Nanobody substitutions against an FkbM family methyltransferase

The target is an FkbM family methyltransferase from an Actinomycetes bacterium: MHRLPPALAAAATPRILELLGDGPGRVLELGFAGIHARPLELAGWEVVVVEPDPVRVEQARQRGAQVVDRPEDRFDAVVAPAGAGLEGIEAARAIIVARDGSVHERR

The starting nanobody, numbered sequentially along its chain: QVQLQESGGGLVQAGGSLRLSCAASGNTSNLLVMGWYRQAPGKEREFVAAINHKRNTKYADSVKGRFTISRDNAKNTVYLQMNSLKPEDTAVYYCASRTYGYWGQGTQVTVSS

Every structure and binding outcome here is computed, not measured.

1. What do N56F in CDR2 and R98E in CDR3 do together? Prediction: binding is greatly reduced, and the complex cannot be modelled reliably. In the starting nanobody, Asn56 hydrogen-bonds to target Asp22, while Arg98 lies against target Arg26 and forms a salt bridge with Asp73. Phenylalanine cannot make that hydrogen bond and glutamate should repel Asp73, so either could be responsible.

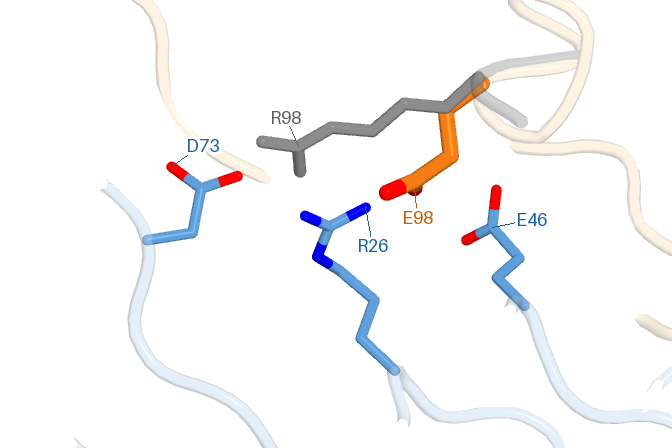
R98E, overlaid on the earlier pose near target Arg26, Glu46 and Asp73, with the old side chain gray, the new one orange and target residues blue. These views use one predicted model apiece and draw its polar contacts as dashes; the text goes by what most predictions agree on, which may be fewer bonds.

2. What about R98T alone? Prediction: the variant binds far worse, with no dependable placement on the target. Threonine is short and neutral, so it presumably cannot replace arginine's salt bridge to target Asp73.

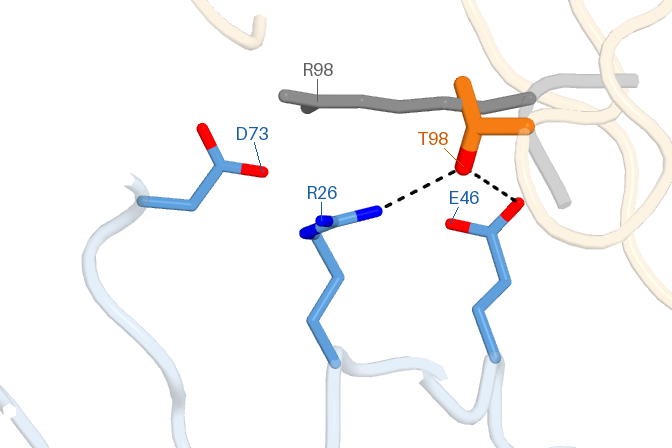
R98T beside target Arg26, Glu46 and Asp73.

3. How do three lysines, A50K, T99K and Y100K, fare? Prediction: the effect is strongly negative, leaving the binding mode uncertain. The nanobody's Ala50 in CDR2 touches target Pro24, while in CDR3 Thr99 hydrogen-bonds to target Glu46 and Tyr100 to Glu41. A lysine may crowd Pro24, but no single substitution can be blamed.

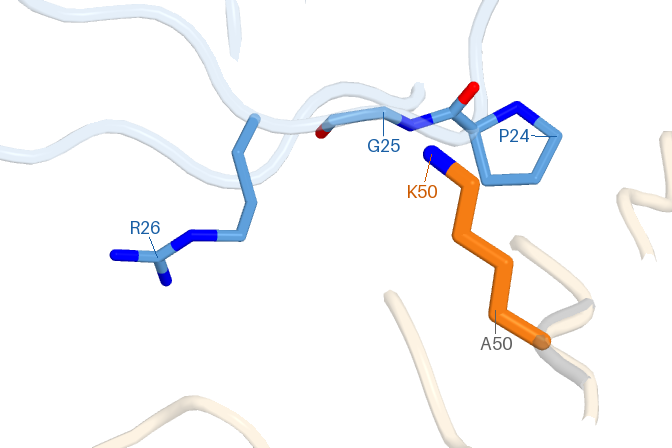
A50K, overlaid on the earlier pose near target Pro24, Gly25 and Arg26.

4. What happens with Y100D? Prediction: binding is sharply diminished, and no reliable complex emerges. The tyrosine hydrogen-bonds to Glu41 on a target helix. Aspartate would put a negative charge near that carboxylate, which probably repels it.

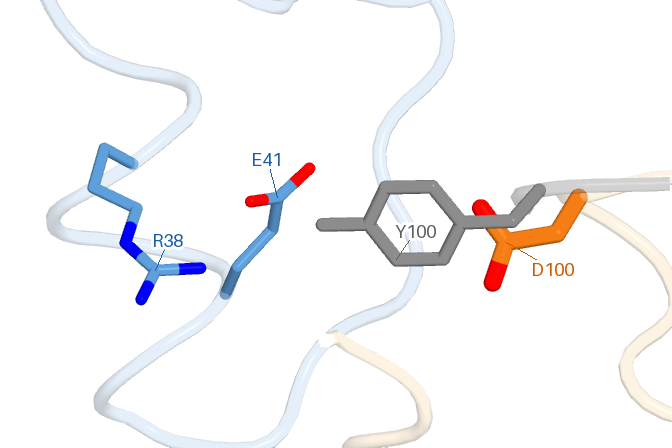
Y100D with target Arg38 and Glu41.

5. How does R98Y compare with the starting design? Prediction: it binds much worse, without a trustworthy model of the complex. A ring could in principle stack against target Arg26, but it offers Asp73 no positive charge. As with threonine and glutamate, losing the salt bridge is a plausible cause.

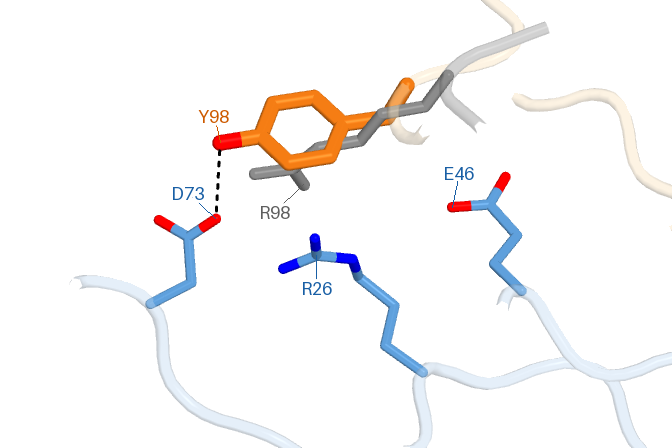
R98Y among target Arg26, Glu46 and Asp73.

6. What does N30T in CDR1 do? Prediction: binding is essentially unchanged. The asparagine only grazes target Arg38 and the threonine makes no lasting contact, so little seems to be at stake. The starting nanobody remains the best design so far.

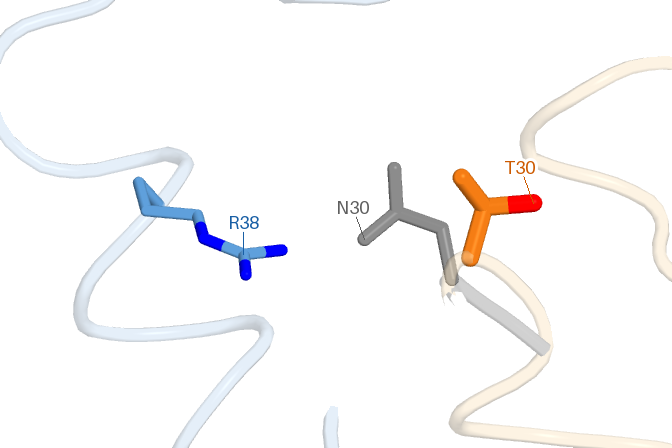
N30T near target Arg38.

7. What follows from L32P in CDR1 with T99R and Y100W? Prediction: the effect is negative. The nanobody's Arg99 gains a salt bridge with target Glu41 and a hydrogen bond to the Gly64 backbone, replacing threonine's bonds to Glu46. However, proline loses Leu32's contact with target Glu41 and Leu42, and tryptophan loses Tyr100's bond to Glu41. The losses apparently outweigh the gains.

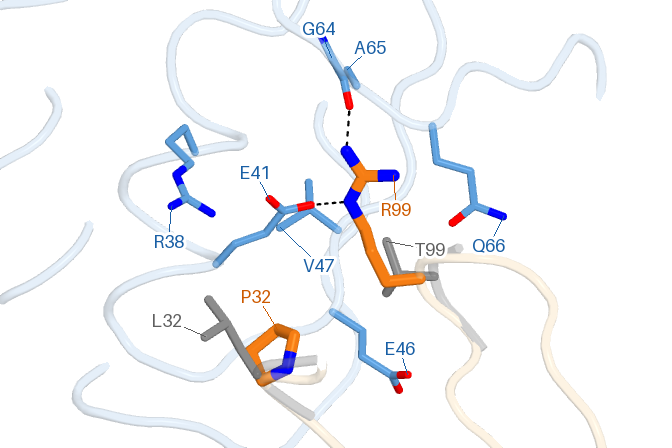
T99R and L32P, with target residues including Arg38, Glu41, Glu46 and Gly64.

8. What is the effect of R98K with T99G? Prediction: binding is heavily reduced, and the nanobody's position is unresolved. Lysine keeps the charge that pairs with target Asp73 but lacks arginine's broad, flat tip. Glycine removes the hydroxyl that bonds to target Glu46 and may loosen CDR3. Their separate effects are unknown.

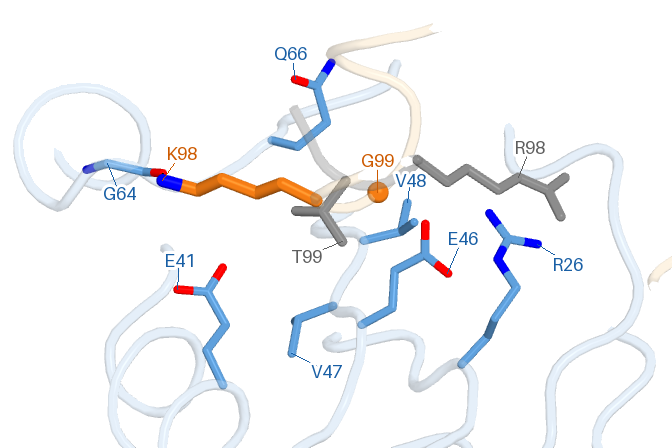
T99G and R98K, with target residues including Arg26, Glu46 and Gln66.

9. How does the CDR3 pair S97N and Y100R perform? Prediction: it boosts binding. The nanobody's Arg100 replaces the hydrogen bond to target Glu41 with a salt bridge, despite lying near the target's positive Arg38. Position 97 makes no persistent contact either way, so the salt bridge is the likelier cause, though it is not tested alone. Both substitutions carry forward.

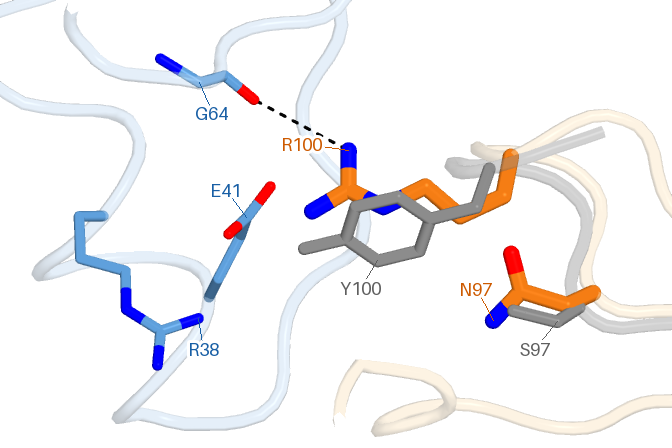
Y100R and S97N, with target Arg38, Glu41 and Gly64.

10. What do L32Y, T99G and R100Y do to this new design? Prediction: the variant binds worse. The nanobody's Tyr32 keeps leucine's contact with target Glu41, adds Leu42 and hydrogen-bonds to Arg38. But Gly99 holds target Glu46 through its backbone only, and Tyr100 trades the Glu41 salt bridge for a hydrogen bond. The CDR3 losses may mask any gain in CDR1.

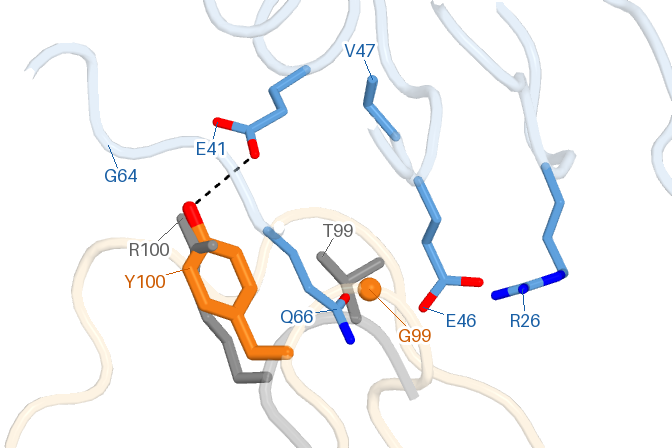
T99G and R100Y, with target residues including Glu41, Glu46 and Gln66.

11. What about N56I and K58R in CDR2? Prediction: the effect is severely negative, with no credible binding mode. In the best design so far, Asn56 only brushes target residues Asp22 to Pro24, while Lys58 rests against Pro24 and forms a salt bridge with Asp76. Arginine keeps that charge, so the contacts do not readily explain so large a drop.

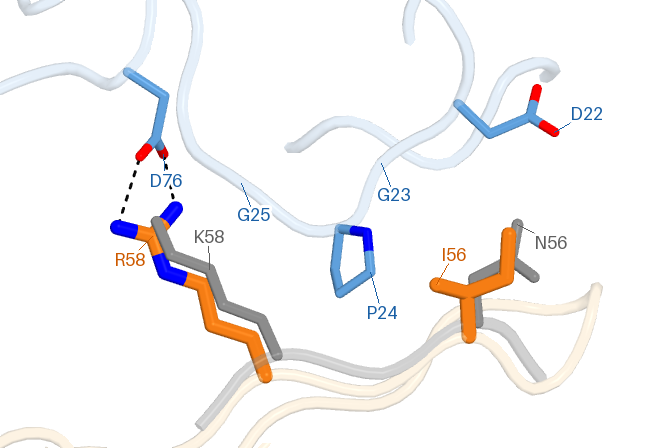
K58R and N56I, with target Asp22, Gly23, Pro24, Gly25 and Asp76.

12. What does T99N do by itself? Prediction: binding is improved. Asparagine keeps the backbone hydrogen bond to target Glu46 and gives up threonine's side-chain bond to it. In exchange, it lies against target Glu46 and Gln66 and hydrogen-bonds to the Val47 backbone. Its longer amide seems to reach the edge of this target strand better, and T99N is kept.

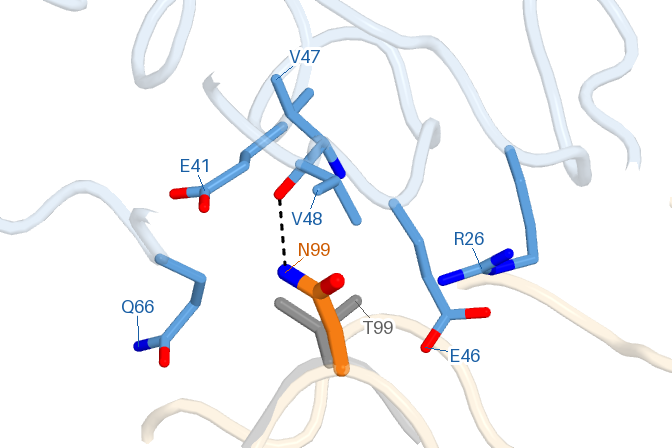
T99N, with target residues including Glu46, Val47 and Gln66.

13. How do T57I in CDR2, R98N and N99G fare together? Prediction: binding is greatly diminished. The nanobody's residue 57 just skims target Pro24 before and after. Asn98 still touches target Arg26 and gains a backbone bond to Glu46, but loses the Asp73 salt bridge, while Gly99 loses target Val47 and Gln66. New contacts from the nanobody's Leu32 and Val33, to target Leu42 and Gly44 respectively, apparently cannot compensate.

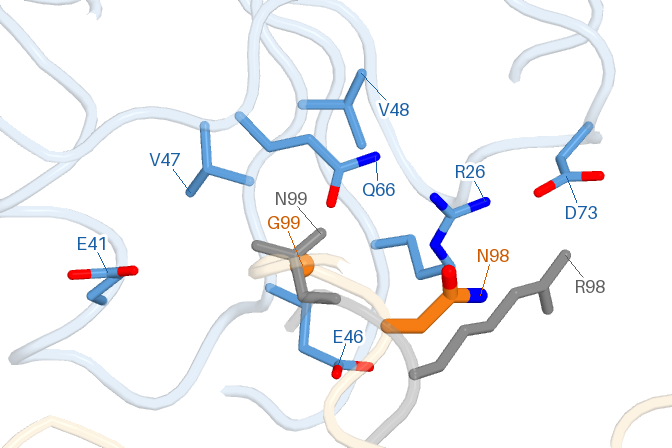
N99G and R98N, with target residues including Arg26, Glu46, Val47 and Asp73.

14. What comes of R55G and K58N in CDR2? Prediction: the effect is negative. The nanobody's Asn58 stays against target Pro24 but loses the Asp76 salt bridge, while its Lys54 gains contact with target Asp22. Position 55 has no stable contact in either form, though glycine could make the loop more flexible. Either substitution might be costly.

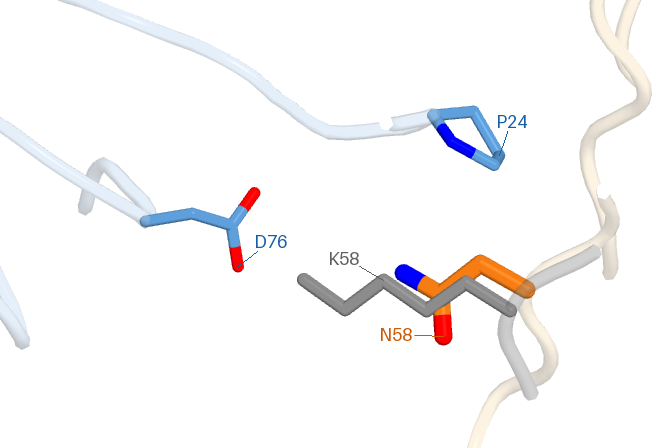
K58N with target Pro24 and Asp76.

15. And R55G with N99T? Prediction: this variant binds worse than the best design so far. Threonine regains its side-chain bond to target Glu46 but loses the bond to the Val47 backbone, undoing the exchange in variant 12. That may be explanation enough, so the role of Gly55, still out of contact, stays unclear.

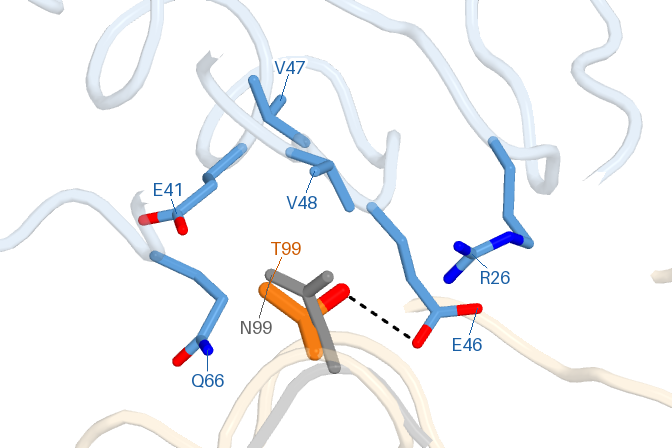
N99T, with target residues including Glu46, Val47 and Gln66.

16. What happens when N56K, K58N and N99T are combined? Prediction: binding is improved, and all three carry forward. The nanobody's Lys56 leans on target Pro24, which asparagine only brushed, and Asn58 keeps Pro24 while losing Asp76. Thr99 leaves target Glu46, touches Glu41 and Ala65, and hydrogen-bonds to the backbones of Val47 and Gln66. The nanobody's framework Tyr37 now hydrogen-bonds to target Arg26 and Glu46, and its Leu32 reaches target Leu42. Meanwhile, its Ala50 and Asn52 leave target Pro24, and its Lys54 loses a salt bridge to Asp22. This suggests a shifted binding mode, which may explain why two substitutions from poorer variants fit here. Lys56 is new, but its effect is not isolated.

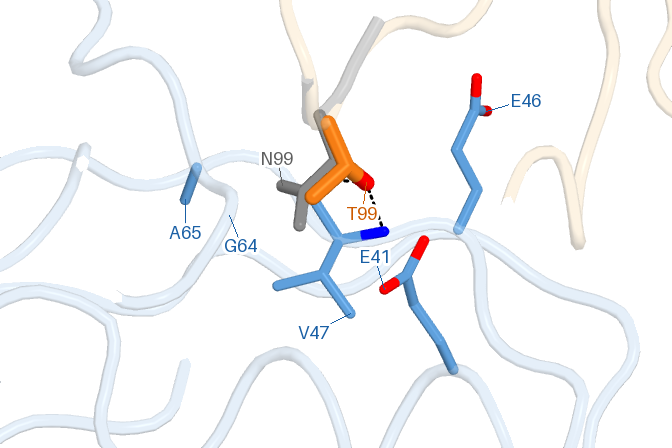
N99T, with the old binder overlaid on the new pose near target Glu41, Glu46, Val47, Gly64 and Ala65.

17. What is the effect of G101T in CDR3? Prediction: binding is drastically reduced, and the complex becomes uncertain. The glycine makes only glancing contact with target Gln66, so lost contacts explain little. A branched side chain may crowd the target or disfavor a backbone shape that glycine allows.

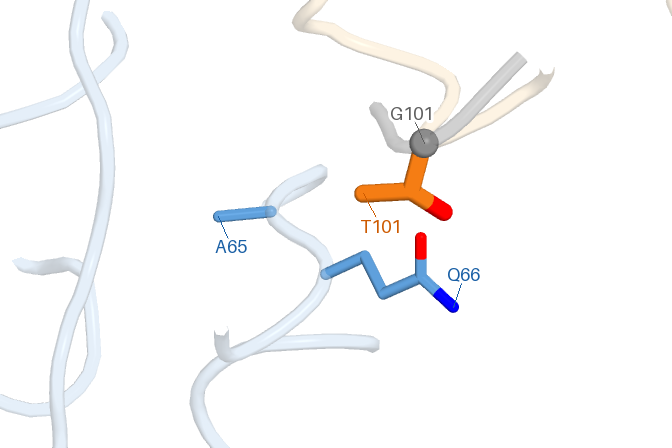
G101T, overlaid on the earlier pose near target Ala65 and Gln66.

18. How do K54N, N58D and T99D fare? Prediction: the variant binds far worse and cannot be placed with confidence. The nanobody's Lys54 lightly touches target Asp22 and Leu42, Asn58 meets Pro24, and Thr99 sits by Glu41, Val47 and Gln66. All three substitutions make the nanobody more negative against an acidic surface, so repulsion is a reasonable inference.

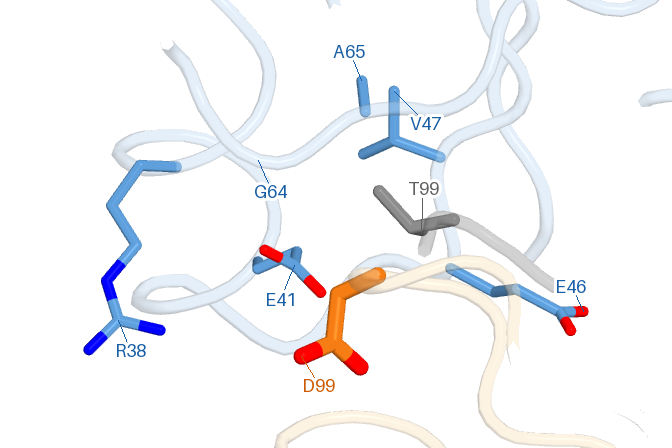
T99D, overlaid on the earlier pose near target residues including Glu41, Glu46 and Val47.

The best design overall is variant 16, which carries N56K, K58N, S97N and Y100R and is predicted to bind far better than the start: QVQLQESGGGLVQAGGSLRLSCAASGNTSNLLVMGWYRQAPGKEREFVAAINHKRKTNYADSVKGRFTISRDNAKNTVYLQMNSLKPEDTAVYYCANRTRGYWGQGTQVTVSS

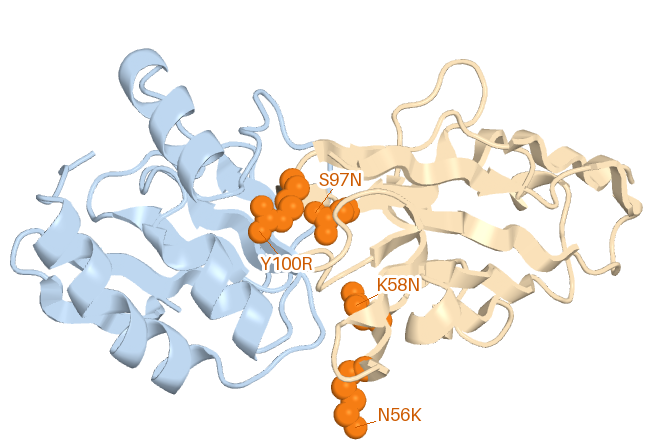
The final complex, with the target pale blue, the nanobody pale orange and side chains that differ from the start as orange spheres.

What does this target want from a binder? The predictions favor a CDR3 with arginine at 98 to pair with target Asp73; every variant replacing it fares far worse. At 99 they favor a small, neutral polar residue that bonds to the target's Val47 backbone, asparagine or threonine depending on the binding mode. They also favor glycine at 101 and arginine at 100, which first pairs with target Glu41 and in the final model bonds to the Gly64 backbone.

Around this core, the modelled interface uses the nanobody's hydrophobic Leu32 against target Glu41 and Leu42, and its Tyr37 hydroxyl to bond with target Arg26 and Glu46. In CDR2, Asn52 and His53 bond to the target backbone at Gly44 and Leu42, while Lys56 and Asn58 cover target Pro24. The predictions argue against acidic residues at nanobody positions 98 to 100 and, less certainly because other substitutions accompany them, against glycine at 55 or 99 and hydrophobic residues at 56.